Substitutions in a minibinder against the ATP synthase CF1 delta subunit

Target, the ATP synthase CF1 delta subunit from Glaucocystis: MKKSTVVSKISQPYAEALFELAQANSLVESISQDLNFLSNSFENDTQLNQFLTSPTFQGIEKKEAIKKLFSDKIHPFTINFISLLLDKNRISNFYEIAEKFQELVLKTNKVLLAKVITAVEFSTEQKKMVGDMIAKQTGASKVDLEFQINSRLIGGFVIYIGSQVIDASLISQIFRIRNSFNI

Starting binder: MSKIDLEKYFRRVKNAPTLEEFEFEIEKFKAILEILIRQAKKEGYEAEAEALEEMVEFLEILRELRRQEEENQ

Structure prediction before any mutation:
């Protein structure tokens, strides 16, 4: 197996399949760690790498070796995934698939920094509501909020993500939140 | 067992607007099913494994019909 920076049309559906299965079962972090562990094991053991990619060995021999080496160290879904790659003669694509999987993890775990400028200080509950609303609107996994007070604001707040103001649809949801504060 | 919504993936296959997207969704859904088949066999759930295998074969039939339809146009 060799590392590659080229996106493969063959590797993408496998990476997405594993990621979406992991996501549905709350296993994303576990399987992400498994793929890192396997990548390191294959890089550090040239004989194992050559064995897995060699056409001279049967698929069943390769699968038994993977089970013996890793079954007590990685999740059964990860074992089943490697077995699938062996059965399809696509184990040579492992690094590309793992790389794409980790890219999907990063997209899901993206932390969004948002600056909220308000006329009055928010309570802890209000800060949480704003964070949850921003996460829903942006698709971010986590939102880190920086609050600033500007007493010149007329009865509201403004949200910045980077250098841009939130669009009109998000602003409408913010107006609903401000209305709950004024009551 | 797995908590994945298989009907979601079937809808993606069924509603794919192009042959390229159809082929991609087929390969993704098959990979999900193949992982689940292996798990079901390990756990001794033979009826579940057979149902999943039948879905894989059904998807291959759909792929062939879609390819024939594209060739006849």

All structures and binding effects here are model predictions, and experiments might show something different.

Variant 1. What does p.Met1Ser + p.Ser2Ile + p.Lys8Met + p.Glu34His do to the starting binder, the first baseline? Prediction: It is expected to reduce affinity greatly. In the baseline, binder Ser2 hydrogen-bonds to target Asn25, Met1 grazes that residue, and Glu34 rests against target Leu84. Isoleucine lacks serine's hydroxyl, but the variant cannot be placed reliably, so the cause is unresolved.

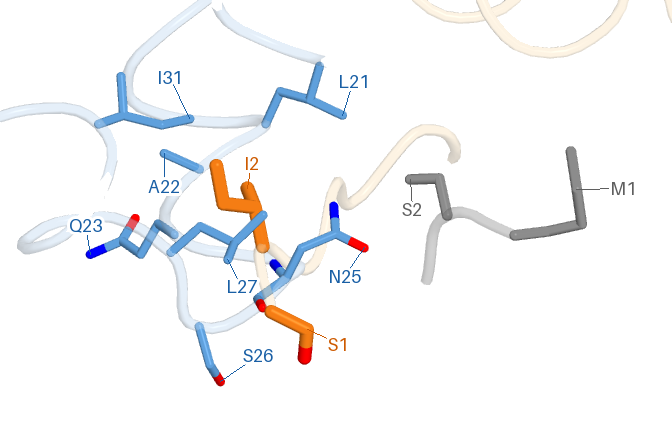
p.Met1Ser and p.Ser2Ile laid onto the earlier pose near target Leu21 and Asn25, with old side chains gray, new ones orange and target residues blue. Only one of the repeated predictions is pictured each time, with dashes for its possible hydrogen bonds; only those that persist from model to model count as bonds in the text.

Variant 2. How does p.Ile4Met + p.Ile26Ala + p.Arg38Met fare? Prediction: It is predicted to bind worse. On binder helix 2, Met38 gives up arginine's salt bridge to target Asp87 and adds contact with Ser83. Binder Met4 reaches target Glu20, but the opening loop loses its hydrogen bonds to Asn25. Forfeiting these polar links may outweigh the added packing.

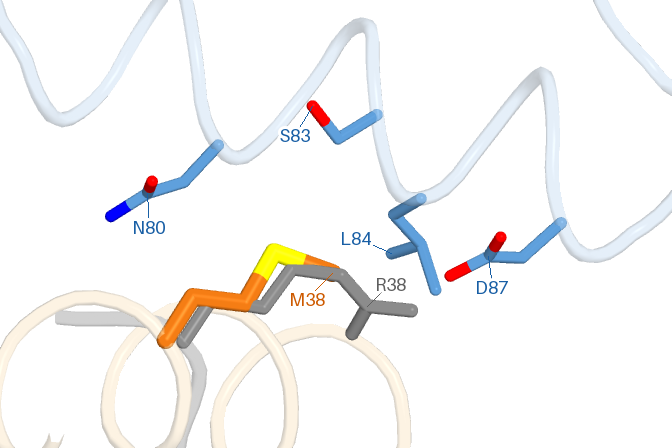
p.Arg38Met with target Asn80, Ser83, Leu84 and Asp87.

Variant 3. What follows from p.Ser2Ile + p.Arg38Met + p.Tyr45Gln? Prediction: Affinity is expected to stay about the same. Binder Ile2 trades the hydrogen bond to target Asn25 for nonpolar contact with Phe77, and Met38 again replaces a salt bridge with packing. Binder Ile35 and Leu36 lose touch with target Phe77 and Leu21 respectively, so gains and losses may cancel. The baseline stays.

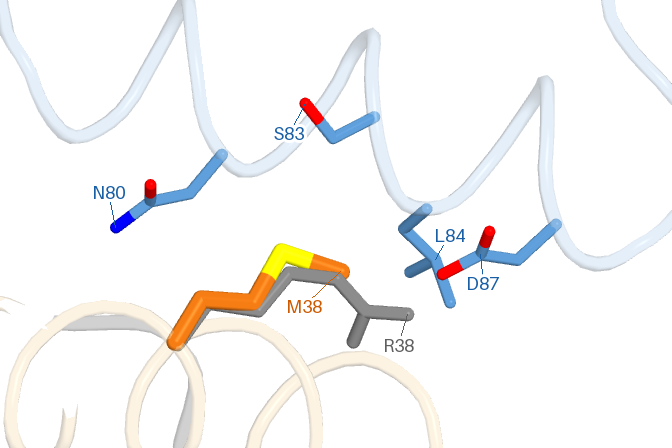
p.Arg38Met beside target Asn80, Ser83, Leu84 and Asp87.

Variant 4. What about p.Lys3Asn + p.Phe24Leu + p.Leu36Val + p.Arg38Ile? Prediction: This set is expected to hurt badly, and no dependable pose emerges. It shrinks binder Phe24, which covers target Gln12, Pro13 and Glu16, shortens Leu36, which meets target Leu21, and removes the charge paired with target Asp87. Any of these could contribute.

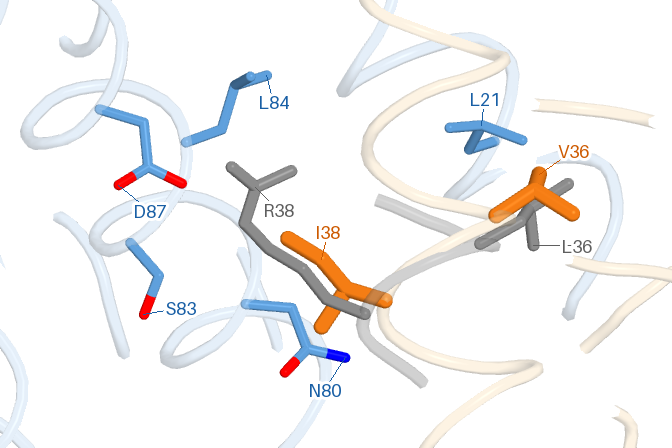
p.Leu36Val and p.Arg38Ile with target Leu21, Asn80, Leu84 and Asp87.

Variant 5. How does p.Arg38Ser + p.Gln39Tyr compare with the baseline? Prediction: It is predicted to bind far worse. Binder Ser38 hydrogen-bonds to target Asn80 but no longer reaches Leu84 or Asp87. Tyr39 only brushes Asn80, whereas glutamine bonded to it and lay against target Phe77. Binder Arg12 also loses its salt bridge to target Glu20, and new contacts elsewhere apparently cannot compensate.

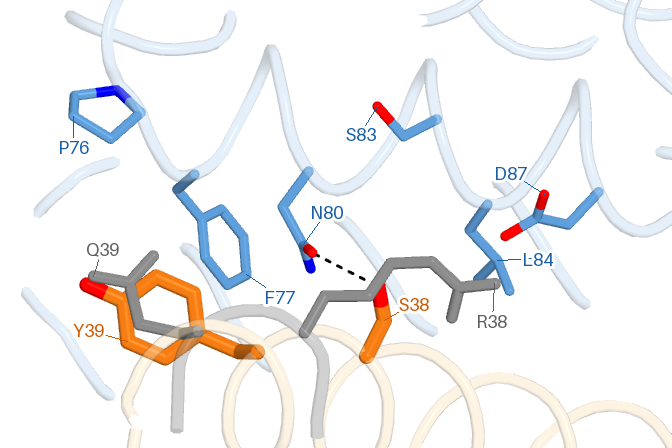
p.Arg38Ser and p.Gln39Tyr with target Phe77, Asn80, Leu84 and Asp87.

Variant 6. What is the effect of p.Ser2Ile + p.Leu36Ile + p.Arg38Met? Prediction: It is expected to enhance affinity, and becomes the baseline. Binder Ile2 meets target Phe77, Met38 lies along Asn80, Ser83 and Leu84, and Ile36 keeps the contact with Leu21. Unlike in variant 3, binder Ile35 also stays on target Phe77. Fuller coverage of this nonpolar patch may explain the gain, although Ile36 is not tested alone.

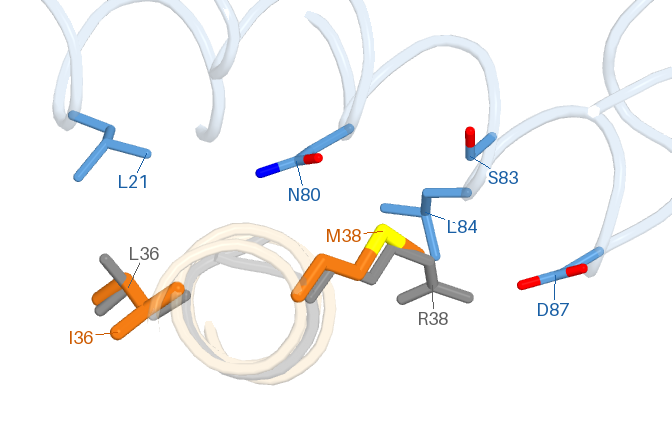
p.Leu36Ile and p.Arg38Met with target Leu21, Asn80, Ser83 and Leu84.

Variant 7. What happens with p.Glu7Pro + p.Glu34His + p.Glu46Leu + p.Glu50Ala? Prediction: The combination is expected to help, and is carried forward. Binder His34 rests on target Leu84 as glutamate did, while the other positions, in helices 1 and 3, make no lasting target contact. The contacts leave the gain unexplained, though shedding negative charge might matter.

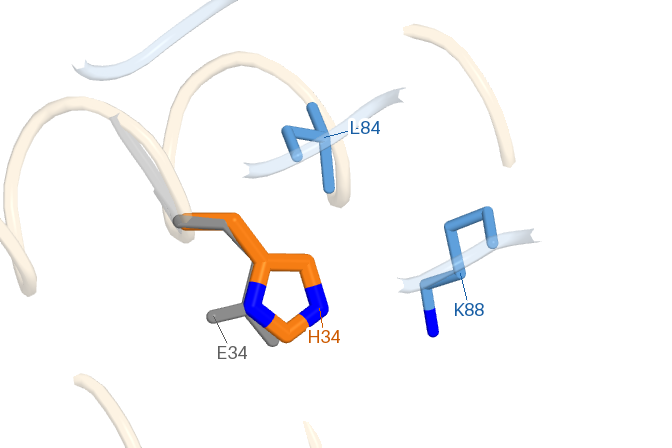
p.Glu34His with target Leu84 and Lys88.

Variant 8. And p.Phe10Met + p.Lys14Glu, both in binder helix 1? Prediction: This variant is predicted to bind better, and is the new baseline. Neither position touches the target steadily, before or after. Any benefit is presumably indirect, perhaps through the binder's own packing or charge distribution.

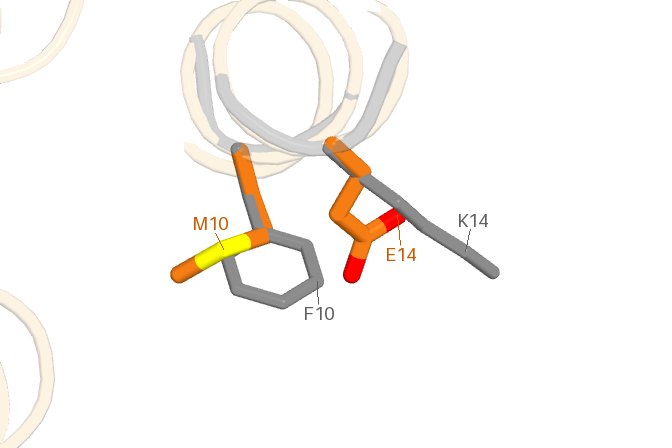
p.Phe10Met and p.Lys14Glu, with no target residue close enough to draw.

Variant 9. What does p.Ala31Phe + p.His34Leu do in binder helix 2? Prediction: The pair is expected to reduce affinity. Binder Ala31 touches only target Tyr14, whereas Phe31 also reaches Ala17, Phe81, Leu84 and Lys88. Leu34 stays on target Leu84, but binder Ile35 shifts from target Phe81 to Leu84. The large ring may crowd its neighbour, so more contact need not mean a better fit.

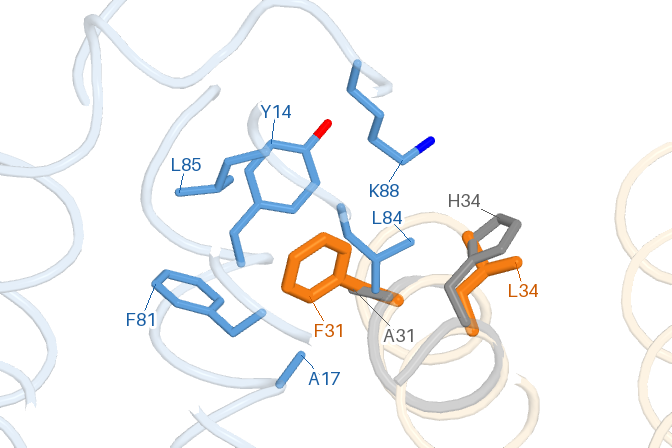
p.Ala31Phe and p.His34Leu with target Tyr14, Ala17, Phe81, Leu84 and Lys88.

Variant 10. How does the binder respond to p.Phe24Val + p.Ile32Trp? Prediction: It is predicted to bind much worse, with no trustworthy pose. Valine offers less surface than binder Phe24 spreads over target Gln12, Pro13 and Glu16. Tryptophan may be too bulky where binder Ile32 meets target Ala17. The two effects cannot be separated.

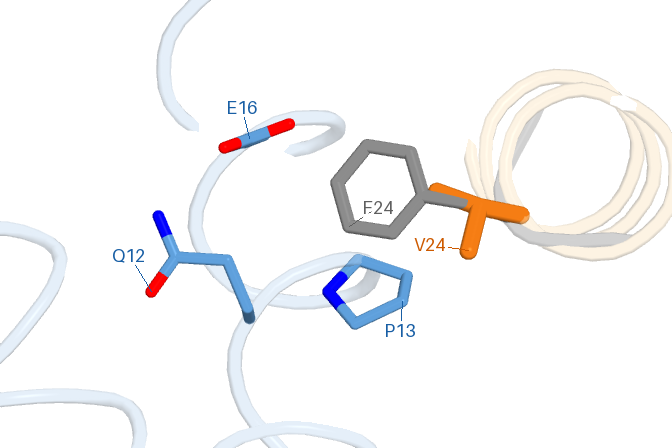
p.Phe24Val with target Gln12, Pro13 and Glu16.

Variant 11. What comes of p.Tyr9Phe + p.Ile32Ala? Prediction: These substitutions are expected to hurt. In binder helix 1, Phe9 still leans on target Glu20 but lacks the hydroxyl that bonded to it. Binder Ala32 touches target Leu21 instead of Ala17. Binder Lys28 loses its salt bridge to Glu20 while Lys8 gains one, and Ile2 leaves target Phe77. Disturbing the network around Glu20 is a plausible cost.

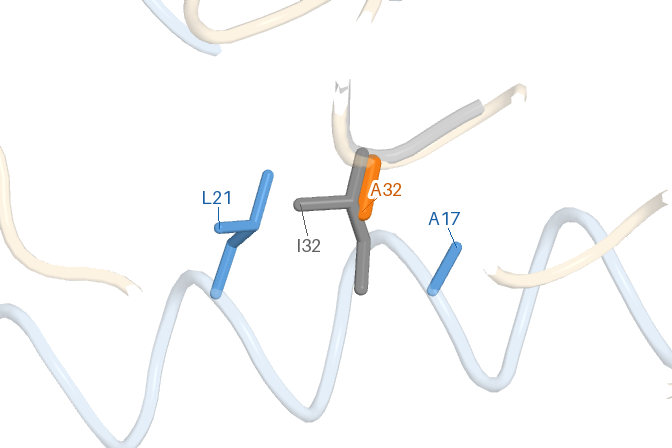
p.Ile32Ala with target Ala17 and Leu21.

Variant 12. Where does p.Phe24Met + p.Gln39Tyr leave the design? Prediction: It is expected to reduce affinity sharply. Binder Met24 keeps target Gln12 and Pro13 but misses Glu16. Tyr39 lies against target Pro76 and Phe77, yet both it and binder Lys42 are left without hydrogen bonds to Asn80. As in variant 5, a ring seems a poor replacement for glutamine's amide.

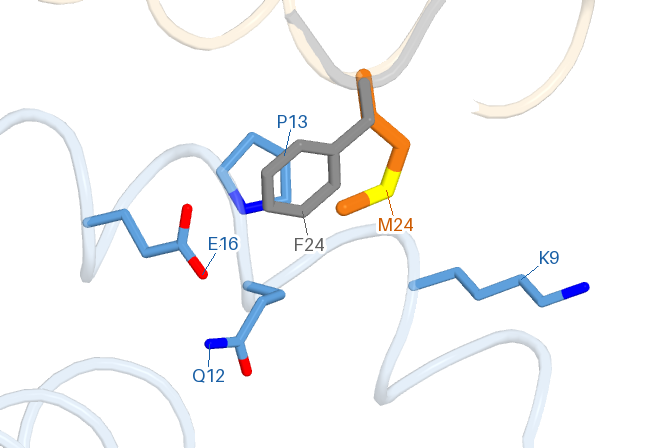
p.Phe24Met with target Lys9, Gln12, Pro13 and Glu16.

Variant 13. What results from p.Ala31Asp + p.Gln39Tyr? Prediction: Far worse binding is predicted, and the pose is too uncertain to read. Binder Asp31 would put a charge where alanine sits against target Tyr14, probably an expensive place to bury one. Tyr39 again removes the amide that bonds to target Asn80, so aspartate cannot be singled out.

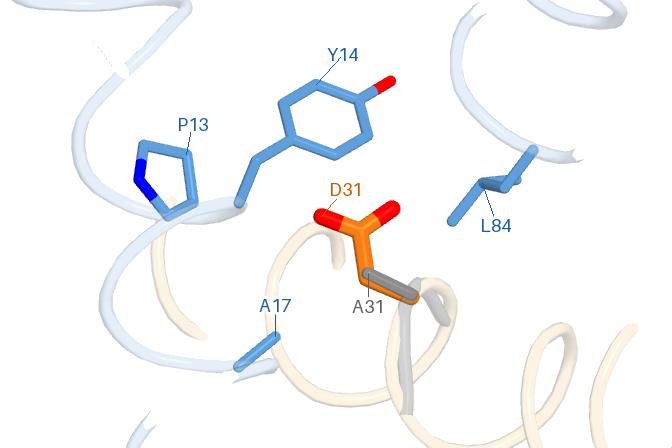
p.Ala31Asp laid onto the earlier pose, with target Pro13, Tyr14, Ala17 and Leu84.

Variant 14. How does p.Arg12His + p.Met38Asn perform? Prediction: It is expected to hurt greatly. Binder His12, shorter than arginine and mostly uncharged, loses the salt bridge to target Glu20. Asn38 keeps target Asn80 but drops Ser83 and Leu84. Both positions appear to need reach.

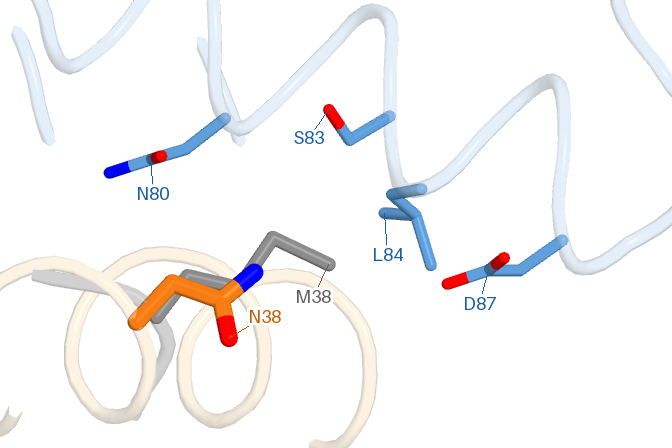
p.Met38Asn with target Asn80, Ser83, Leu84 and Asp87.

Variant 15. What changes with p.Lys28Arg + p.Met38Val + p.Lys42Val? Prediction: The variant is predicted to bind far worse. Binder Arg28 preserves the salt bridges to target Glu16 and Glu20, but Val38 retains only Asn80, and Val42 cannot make lysine's hydrogen bond to it. Binder Ile35 also loses target Phe77 and its backbone bond to Asn80. The valines, which also suit helices poorly, are the likelier cause.

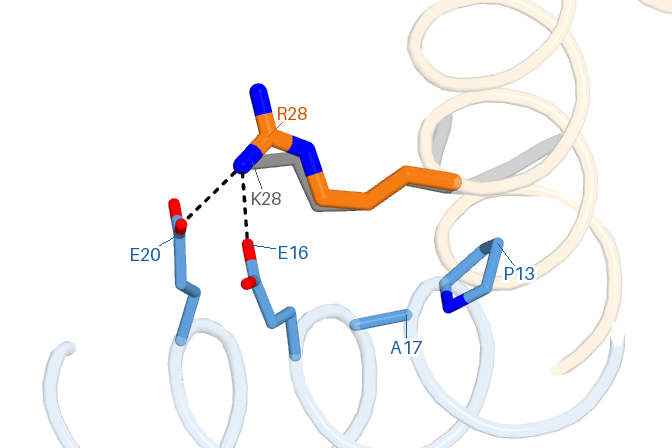
p.Lys28Arg with target Pro13, Glu16, Ala17 and Glu20.

The best design overall is variant 8, which also carries the substitutions of variants 6 and 7. It is predicted to bind far better than the starting binder, with a confidently modelled interface.

Final binder: MIKIDLPKYMRRVENAPTLEEFEFEIEKFKAILHIIIMQAKKEGYLAEAAALEEMVEFLEILRELRRQEEENQ

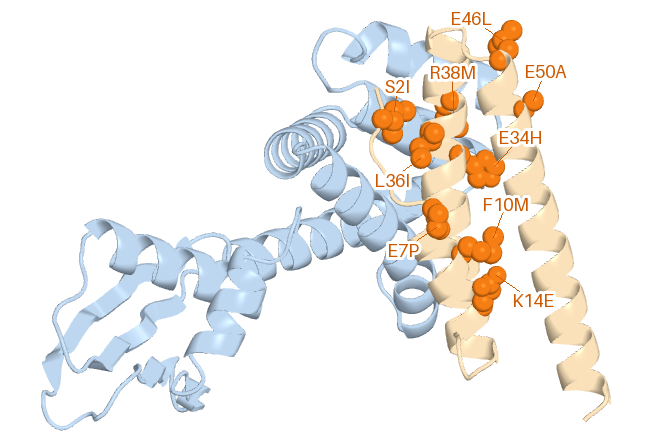
The final complex, with the target pale blue, the binder pale orange and side chains that differ from the start as orange spheres.

What does this target want from a binder? The predictions favor a nonpolar centre on helix 2, with binder Ile32, Ile35 and Ile36 covering target Ala17, Leu21, Phe77 and Phe81, assisted by Ile2 and Ile4 from the loop. They favor an aromatic ring at binder position 24 over target Pro13, a small uncharged residue at 31 against Tyr14, and a long side chain at 38 that reaches Leu84. Methionine serves there without the Asp87 salt bridge.

Around this centre, the models favor positive charges at binder positions 12 and 28 and a hydroxyl at 9, facing target Glu20 and, for Lys28, Glu16. Binder Gln39 and Lys42 supply hydrogen bonds to target Asn80. The changes to avoid appear to be bulk or charge at 31, tryptophan or alanine at 32, shorter side chains at 24 or 38, and tyrosine at 39, although each was tested only alongside other substitutions.